How do you bind a surface that is both greasy and charged? That was the problem posed by our target, S-adenosylmethionine decarboxylase proenzyme from Chlamydiota, at a largely helical site where hydrophobic side chains lay among lysines. Every structure and binding outcome here came from computational prediction, and none from laboratory measurement.

The target sequence was: MEIENINKKNKEILSYDFFGKHLLANYIDCSFEALIDFKKLEEVIKKGCIAAKATVLDYKSQIFQPNNGFSMIVLLSESHASIHTYPEHKSCFIDFFTCGTTCQPQNFNDILQNFLKPKVIKQKIFLRENQIEEEHFQRK

The starting binder, an antibody Fv, was: VH: QVQLQQSGPELVRPGVSVKISCKGSGYTFTKYYIHWVKQSHAESLEWIGVIYAGNGDTNYNQKFKDKATMTVDISSSTAYLELARLTSEDSAIYYCARMERYSGIMDYWGQGTLVTVSS VL: DIVMTQTPKFLLVSAGDKVTITCKASQSVYFMVTWYQQKPGQSPKLLIYYGFVQFAGVPDRFTGSGYGTDFTFTISTVQAEDLAVYFCQQSESKPWTFGGGTKVEIK

Predicted structure:
Amino acid sequence: MEIENINKKNKEILSYDFFGKHLLANYIDCSFEALIDFKKLEEVIKKGCIAAKATVLDYKSQIFQPNNGFSMIVLLSESHASIHTYPEHKSCFIDFFTCGTTCQPQNFNDILQNFLKPKVIKQKIFLRENQIEEEHFQRK
Amino acid sequence: QVQLQQSGPELVRPGVSVKISCKGSGYTFTKYYIHWVKQSHAESLEWIGVIYAGNGDTNYNQKFKDKATMTVDISSSTAYLELARLTSEDSAIYYCARMERYSGIMDYWGQGTLVTVSS
Amino acid sequence: DIVMTQTPKFLLVSAGDKVTITCKASQSVYFMVTWYQQKPGQSPKLLIYYGFVQFAGVPDRFTGSGYGTDFTFTISTVQAEDLAVYFCQQSESKPWTFGGGTKVEIK
Repeated sequence: MEIENINKKNKEILSYDFFGKHLLANYIDCSFEALIDFKKLEEVIKKGCIAAKATVLDYKSQIFQPNNGFSMIVLLSESHASIHTYPEHKSCFIDFFTCGTTCQPQNFNDILQNFLKPKVIKQKIFLRENQIEEEHFQRK
Repeated sequence: QVQLQQSGPELVRPGVSVKISCKGSGYTFTKYYIHWVKQSHAESLEWIGVIYAGNGDTNYNQKFKDKATMTVDISSSTAYLELARLTSEDSAIYYCARMERYSGIMDYWGQGTLVTVSS
Repeated sequence: DIVMTQTPKFLLVSAGDKVTITCKASQSVYFMVTWYQQKPGQSPKLLIYYGFVQFAGVPDRFTGSGYGTDFTFTISTVQAEDLAVYFCQQSESKPWTFGGGTKVEIK
């Protein structure tokens, strides 16, 4: 009885492939020189995705004046990655979201850390499936 | 299931040319790069160059620019390396290797083609 | 051209020993170093890329580390089937270049 229910739940998860890992990271006190090396940073982001066992399909990036903020989004077979930099704060926001179980988001972090050299990293990994925490907003 | 099957050994005389092949299977040939690597002896590997199977664009190691010509035939999923005006220094094993876009990694290699230039 | 200086050129070890091979690049290659294993009569086989990432199916005893110019490849507990020549290779700057190789013999 219980074994059948467990197997049914496991099969439903695998059958839908409605499962993902979402790394959210703040890199603080990064190398200013690395943050403004836009061409190398773009390469590092793509190779970080590949190191994480993701497949890069396409990407778009933009530099914003006057502070030389860099934004990049990467379309993956497995979902997406993104970065938004704030060189004036020596900091950046990082998203790495992949569906399934084959990707290794720690490798993405390790590649980026070696280049950006943040002194402080604040991060969480969220599992995304049928159950997600919600903030409840009541109407009157 | 990814396979790179190379043509068989070549025994040739100095001064002639040889053309070796590398057939890719188990993947979408036109979405990948093919590299060529020369191994003169057990401890000597040299990068010859790379060709994009999708459009035939090439980049050569300057050392091999006048020696090697890389081409692809999309219809047969086959890459070719032609070596011109062979000398004994060209005697080596030549490998093809596949690279995924953006990766910078030669992940799967052919079995190698032995070229022997006899005097 | 970036010169990859690989040391040592030869190791004779016993099964169970730790093997350490180093490569030094003549200028920074960031993380763009790959390690290959070539067993006798075979083509090179990818083991480690981007300095530390294991390729699929590679046993855990094979590891890599380094960034910039100094890179290390380690076999934590060498086994008889690890008899091979090992190569480092950089792919930061064309032409891509290989180290001179390290022949590892067991016994």

I'll call the antibody's residues heavy or light, numbering sequentially along each chain; all other residues are the target's. Each round edited the running best, initially the starting design.

## Round 1

We began in CDR-L2 with light Phe55 to Trp, where the phenylalanine only grazed Lys53. Predicted binding remained comparable, and the edit was not kept. Tryptophan grazed the same lysine, so the larger ring apparently found nothing more to hold.

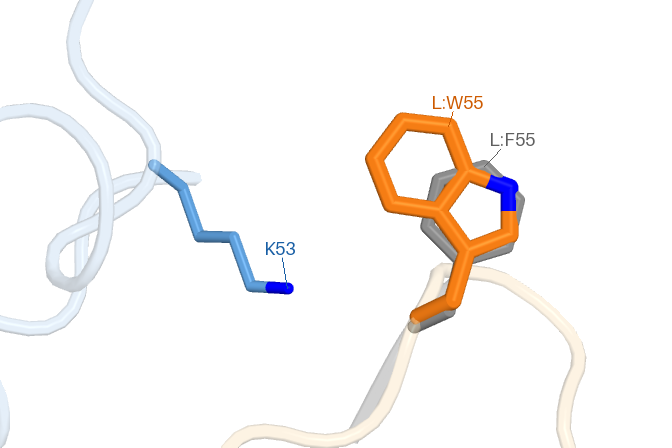
Light Phe55 to Trp near Lys53, with the old side chain gray, the new one orange and target residues blue. These views use one predicted model apiece and draw its polar contacts as dashes; the text follows the consensus of the predictions, so the two can differ.

## Round 2

Next came light Tyr30 to Gly, in CDR-L1, where the tyrosine rested against Lys40 and Phe115. The predicted binding outlook was strongly negative. No reliable bound structure emerged, plausibly because glycine had no side chain to cover that patch.

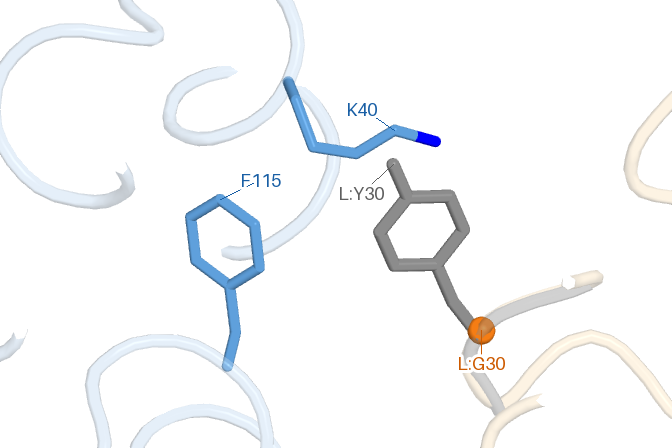
Light Tyr30 to Gly, overlaid on the earlier pose beside Lys40 and Phe115.

## Round 3

Light Phe55 to Thr returned to the ring that brushed Lys53. Relative to the running best, this did essentially nothing to predicted binding, so phenylalanine stayed. Threonine brushed Lys53 too, suggesting that side-chain size mattered little here.

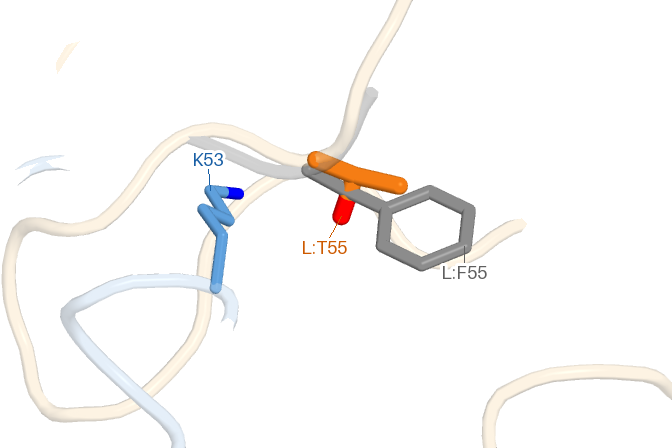
Light Phe55 to Thr near Lys53.

## Round 4

Heavy Ser103 to Leu came with light Phe52 to Leu. The serine, in CDR-H3, lay against Ile50; the phenylalanine, in CDR-L2, covered Asn107, Asp110 and Ile111. With these edits, predicted binding weakened sharply, and the antibody could not be placed confidently. Crowding at Ile50 or loss of the flat ring could have been responsible.

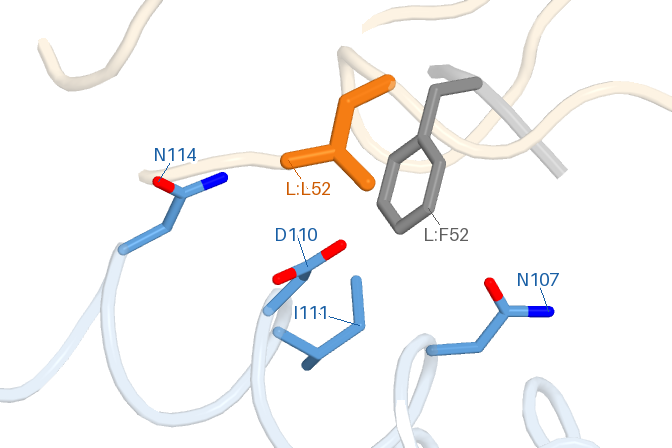
Light Phe52 to Leu beside Asn107, Asp110, Ile111 and Asn114.

## Round 5

Heavy Tyr102 to Glu replaced a CDR-H3 residue that nestled against Lys46, Val56 and Tyr59 and made a backbone hydrogen bond with Lys47. Modelled binding worsened greatly, leaving no trustworthy pose. You might expect an acid to suit those lysines, but it probably could not replace the ring's broad packing surface.

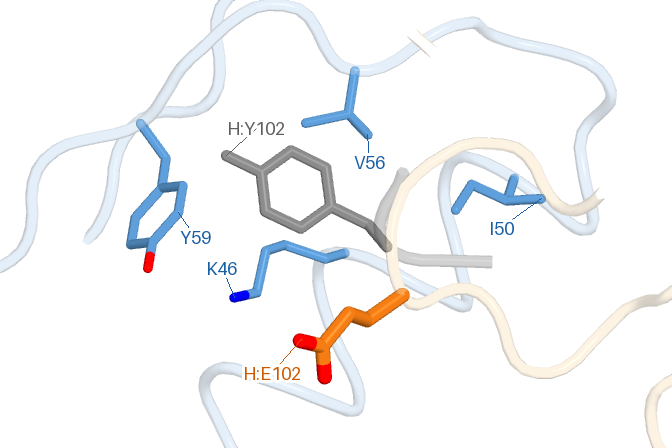
Heavy Tyr102 to Glu, overlaid on the earlier pose beside Lys46, Ile50, Val56 and Tyr59.

## Round 6

Heavy Arg101 to Tyr was paired with light Tyr50 to Lys. The CDR-H3 arginine skimmed Ile50 and Leu57, while the CDR-L2 tyrosine pressed against Lys47, Ile50, Ala51 and Ile111. Predicted binding deteriorated severely, and the pose became uncertain. I suspect the exchange of a ring for positive charge beside Lys47, though neither edit was tested alone.

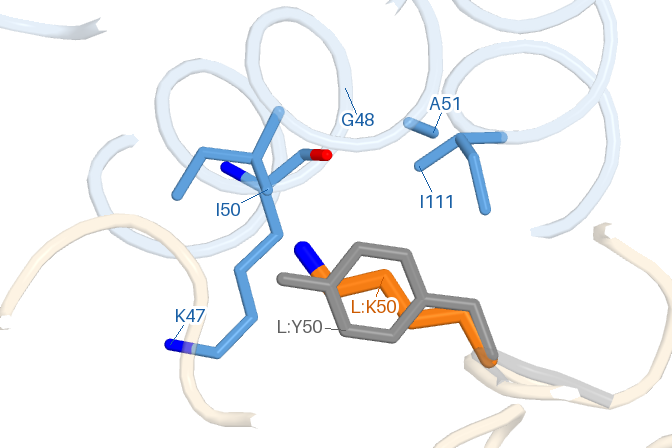
Light Tyr50 to Lys, overlaid on the earlier pose beside Lys47, Ile50, Ala51 and Ile111.

## Round 7

Light Tyr30 to His changed the ring lying on Lys40 and Phe115. The computed outlook for binding was much poorer, with no dependable contacts to inspect. Together with the glycine result, this suggested that the patch needed tyrosine's larger, more hydrophobic face.

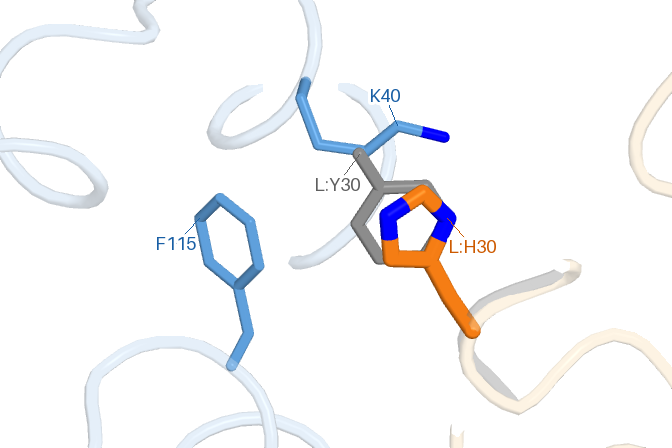
Light Tyr30 to His, overlaid on the earlier pose beside Lys40 and Phe115.

## Round 8

CDR-H3 received heavy Arg101 to Lys and heavy Ile105 to Val. Both old residues grazed Ile50, and the arginine also brushed Leu57. The predicted effect was to improve binding, and this variant became the running best. Lysine still grazed Ile50, while valine made no lasting target contact. Those contacts did not explain the gain, and neither edit could claim it alone.

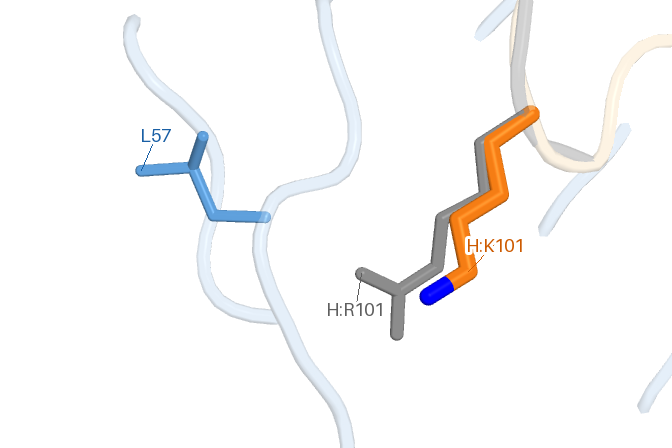
Heavy Arg101 to Lys near Leu57.

## Round 9

Heavy Met106 to Ala, in CDR-H3, accompanied light Gly51 to Ser, in CDR-L2. Neither old residue consistently touched the target. With this pair, modelled binding weakened drastically, and no convincing pose remained. The cause may have been indirect: methionine can support a loop from beneath, and glycine permits unusual backbone turns.

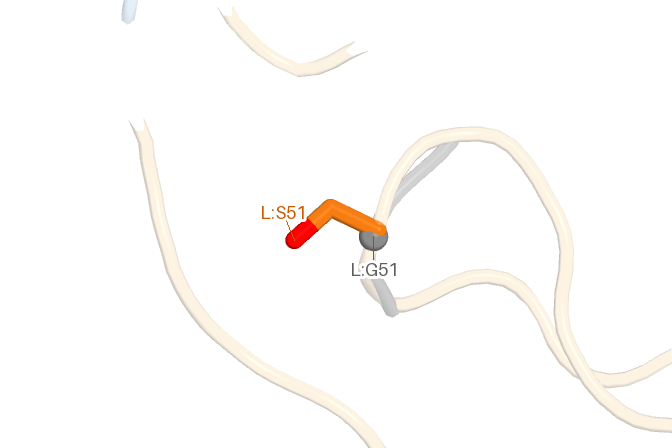
Light Gly51 to Ser, overlaid on the earlier pose, with no target residue near enough to draw.

## Round 10

Heavy Glu100 to Asp came with light Phe31 to Trp. The CDR-H3 glutamate skimmed Thr55, and the CDR-L1 phenylalanine sat against Val44, Lys47 and Ile111. Predicted binding worsened greatly. Aspartate had no stable target contact, while tryptophan kept the same partners. The bulkier ring may have fitted poorly, but the contacts alone did not explain so large a loss.

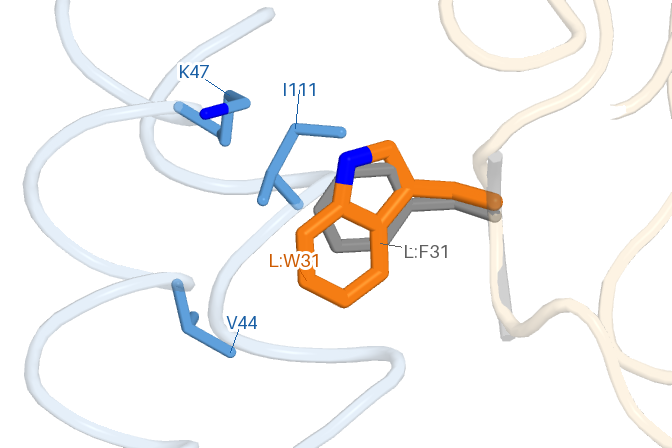
Light Phe31 to Trp beside Val44, Lys47 and Ile111.

## Round 11

Light Tyr50 to Ser was combined with light Phe52 to Gly. The tyrosine covered Lys47, Ile50, Ala51 and Ile111, and the phenylalanine now met Asp110 and Ile111. Computed binding deteriorated sharply, without a reliable pose. Removing both rings probably stripped away much of CDR-L2's packing against the helices.

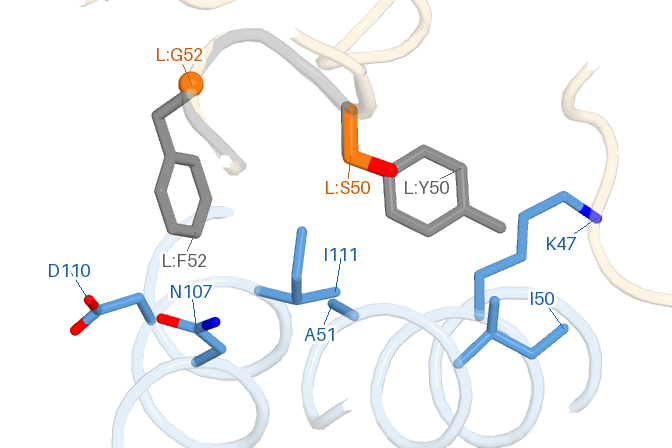
Light Tyr50 to Ser and light Phe52 to Gly, overlaid on the earlier pose beside Lys47, Ile50, Ala51, Asn107, Asp110 and Ile111.

## Round 12

Heavy Gly104 to Asp altered a CDR-H3 position with no persistent target contact. The predicted binding outlook was positive, and the edit joined the running best. Aspartate settled against Lys47 and formed a salt bridge with it. It likely helped by pairing the charge of a lysine already flanked by the antibody's rings.

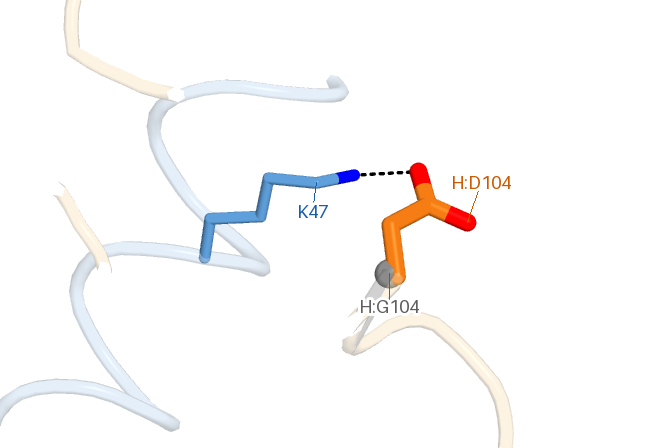
Heavy Gly104 to Asp beside Lys47.

## Round 13

Light Tyr49 to His changed a framework residue that hydrogen-bonded to Lys53. Relative to the running best, this reduced predicted binding. Histidine only brushed the lysine, probably being too short to preserve the bond.

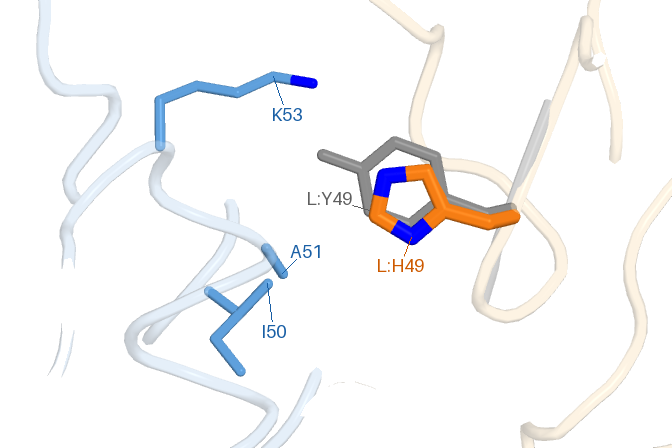
Light Tyr49 to His near Ile50, Ala51 and Lys53.

## Round 14

Light Tyr50 to Arg came with light Glu92 to Asn. The tyrosine lay across Lys47, Ile50, Ala51 and Ile111; the glutamate, in CDR-L3, formed a salt bridge with Lys40. With both edits, predicted binding weakened severely, and the antibody's placement became uncertain. Together they removed a ring and made the antibody more positive, probably a poor match for these lysines.

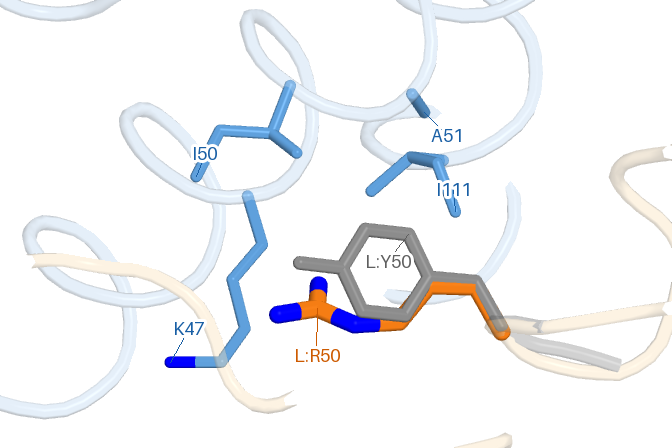
Light Tyr50 to Arg, overlaid on the earlier pose beside Lys47, Ile50, Ala51 and Ile111.

## Round 15

Light Gln54 to Glu changed a CDR-L2 residue with a backbone hydrogen bond to Lys53. Modelled binding held about level, and glutamine stayed. The bond persisted, presumably indifferent to this side-chain swap, and no salt bridge appeared.

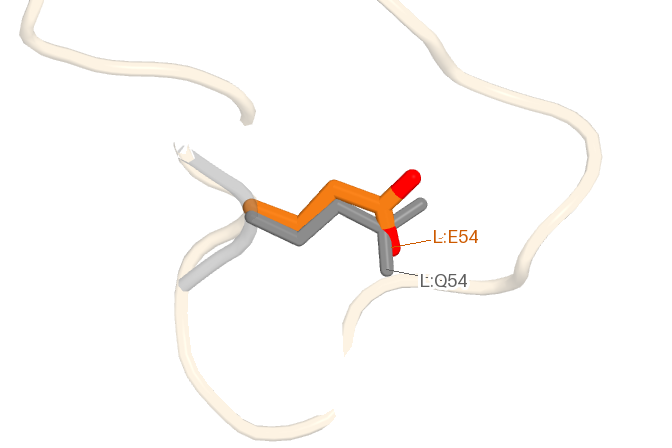
Light Gln54 to Glu, with no target residue near enough to draw.

## Round 16

Heavy Tyr102 to Asn accompanied light Phe52 to Asn. The tyrosine met Lys46, Val56 and Tyr59, with a backbone hydrogen bond to Lys47; the phenylalanine met Asp110 and Ile111. Predicted binding deteriorated greatly, and no credible pose emerged. As in earlier rounds at these positions, lost aromatic packing was a plausible cause.

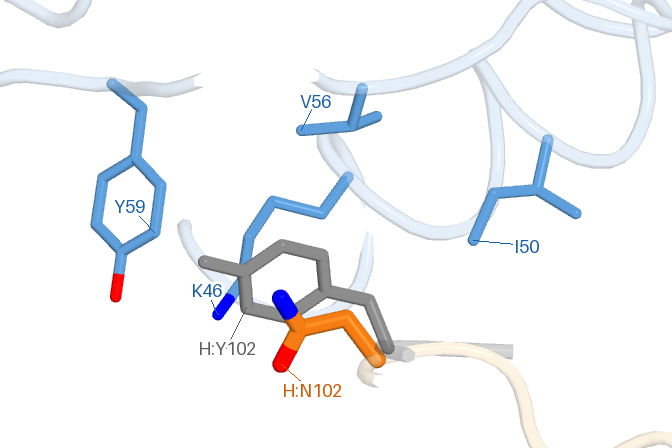
Heavy Tyr102 to Asn beside Lys46, Ile50, Val56 and Tyr59.

## Round 17

Light Tyr49 to Asn revisited the framework tyrosine hydrogen-bonded to Lys53. The computed binding outlook was negative. Asparagine made no sustained target contact; like histidine, it could form hydrogen bonds but apparently lacked the reach.

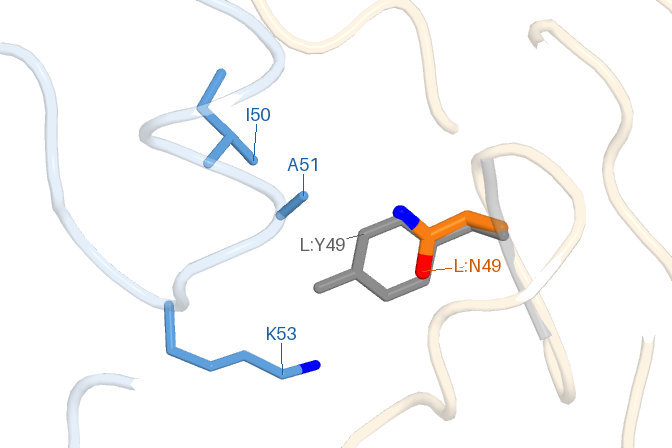
Light Tyr49 to Asn near Ile50, Ala51 and Lys53.

## What the predictions favored

The overall best came from round 12, carrying heavy Arg101 to Lys, heavy Gly104 to Asp and heavy Ile105 to Val. It was predicted to bind far better than the start, with a confidently modelled interface.

Its sequence was: VH: QVQLQQSGPELVRPGVSVKISCKGSGYTFTKYYIHWVKQSHAESLEWIGVIYAGNGDTNYNQKFKDKATMTVDISSSTAYLELARLTSEDSAIYYCARMEKYSDVMDYWGQGTLVTVSS VL: DIVMTQTPKFLLVSAGDKVTITCKASQSVYFMVTWYQQKPGQSPKLLIYYGFVQFAGVPDRFTGSGYGTDFTFTISTVQAEDLAVYFCQQSESKPWTFGGGTKVEIK

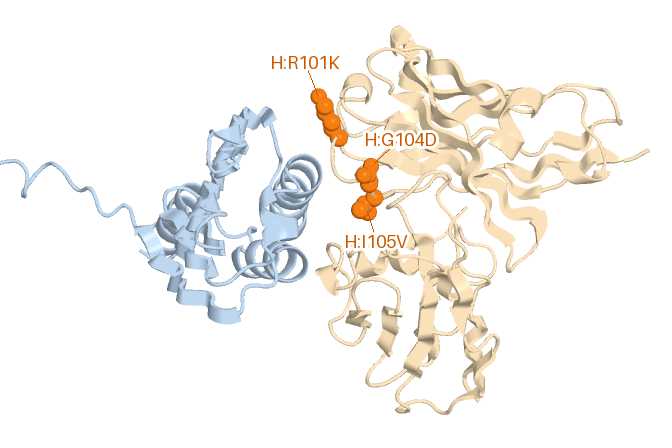
The final complex, with the target pale blue, the antibody pale orange and side chains that differ from the start as orange spheres.

So what did this target want? The predictions favored aromatic rings over its hydrophobic patches and lysine stems. The clearest cases were heavy Tyr102 and light Tyr30. Light Phe31, Tyr50 and Phe52 also carried the interface, though they were only changed in paired edits. Around the rings, the favored design offered lysines polar partners: heavy Asp104 for Lys47, light Glu92 for Lys40, and the long reach of light Tyr49 for Lys53.

Light positions 54 and 55 tolerated the edits tried, without gain. The paired edits counselled caution about enlarging light Phe31 or heavy Ser103, shortening heavy Glu100, putting positive charge at light position 50, or disturbing heavy Met106 and light Gly51. Above all, the predictions favored adding an acid where it could reach a lysine, and avoiding trades that cost a well-packed ring.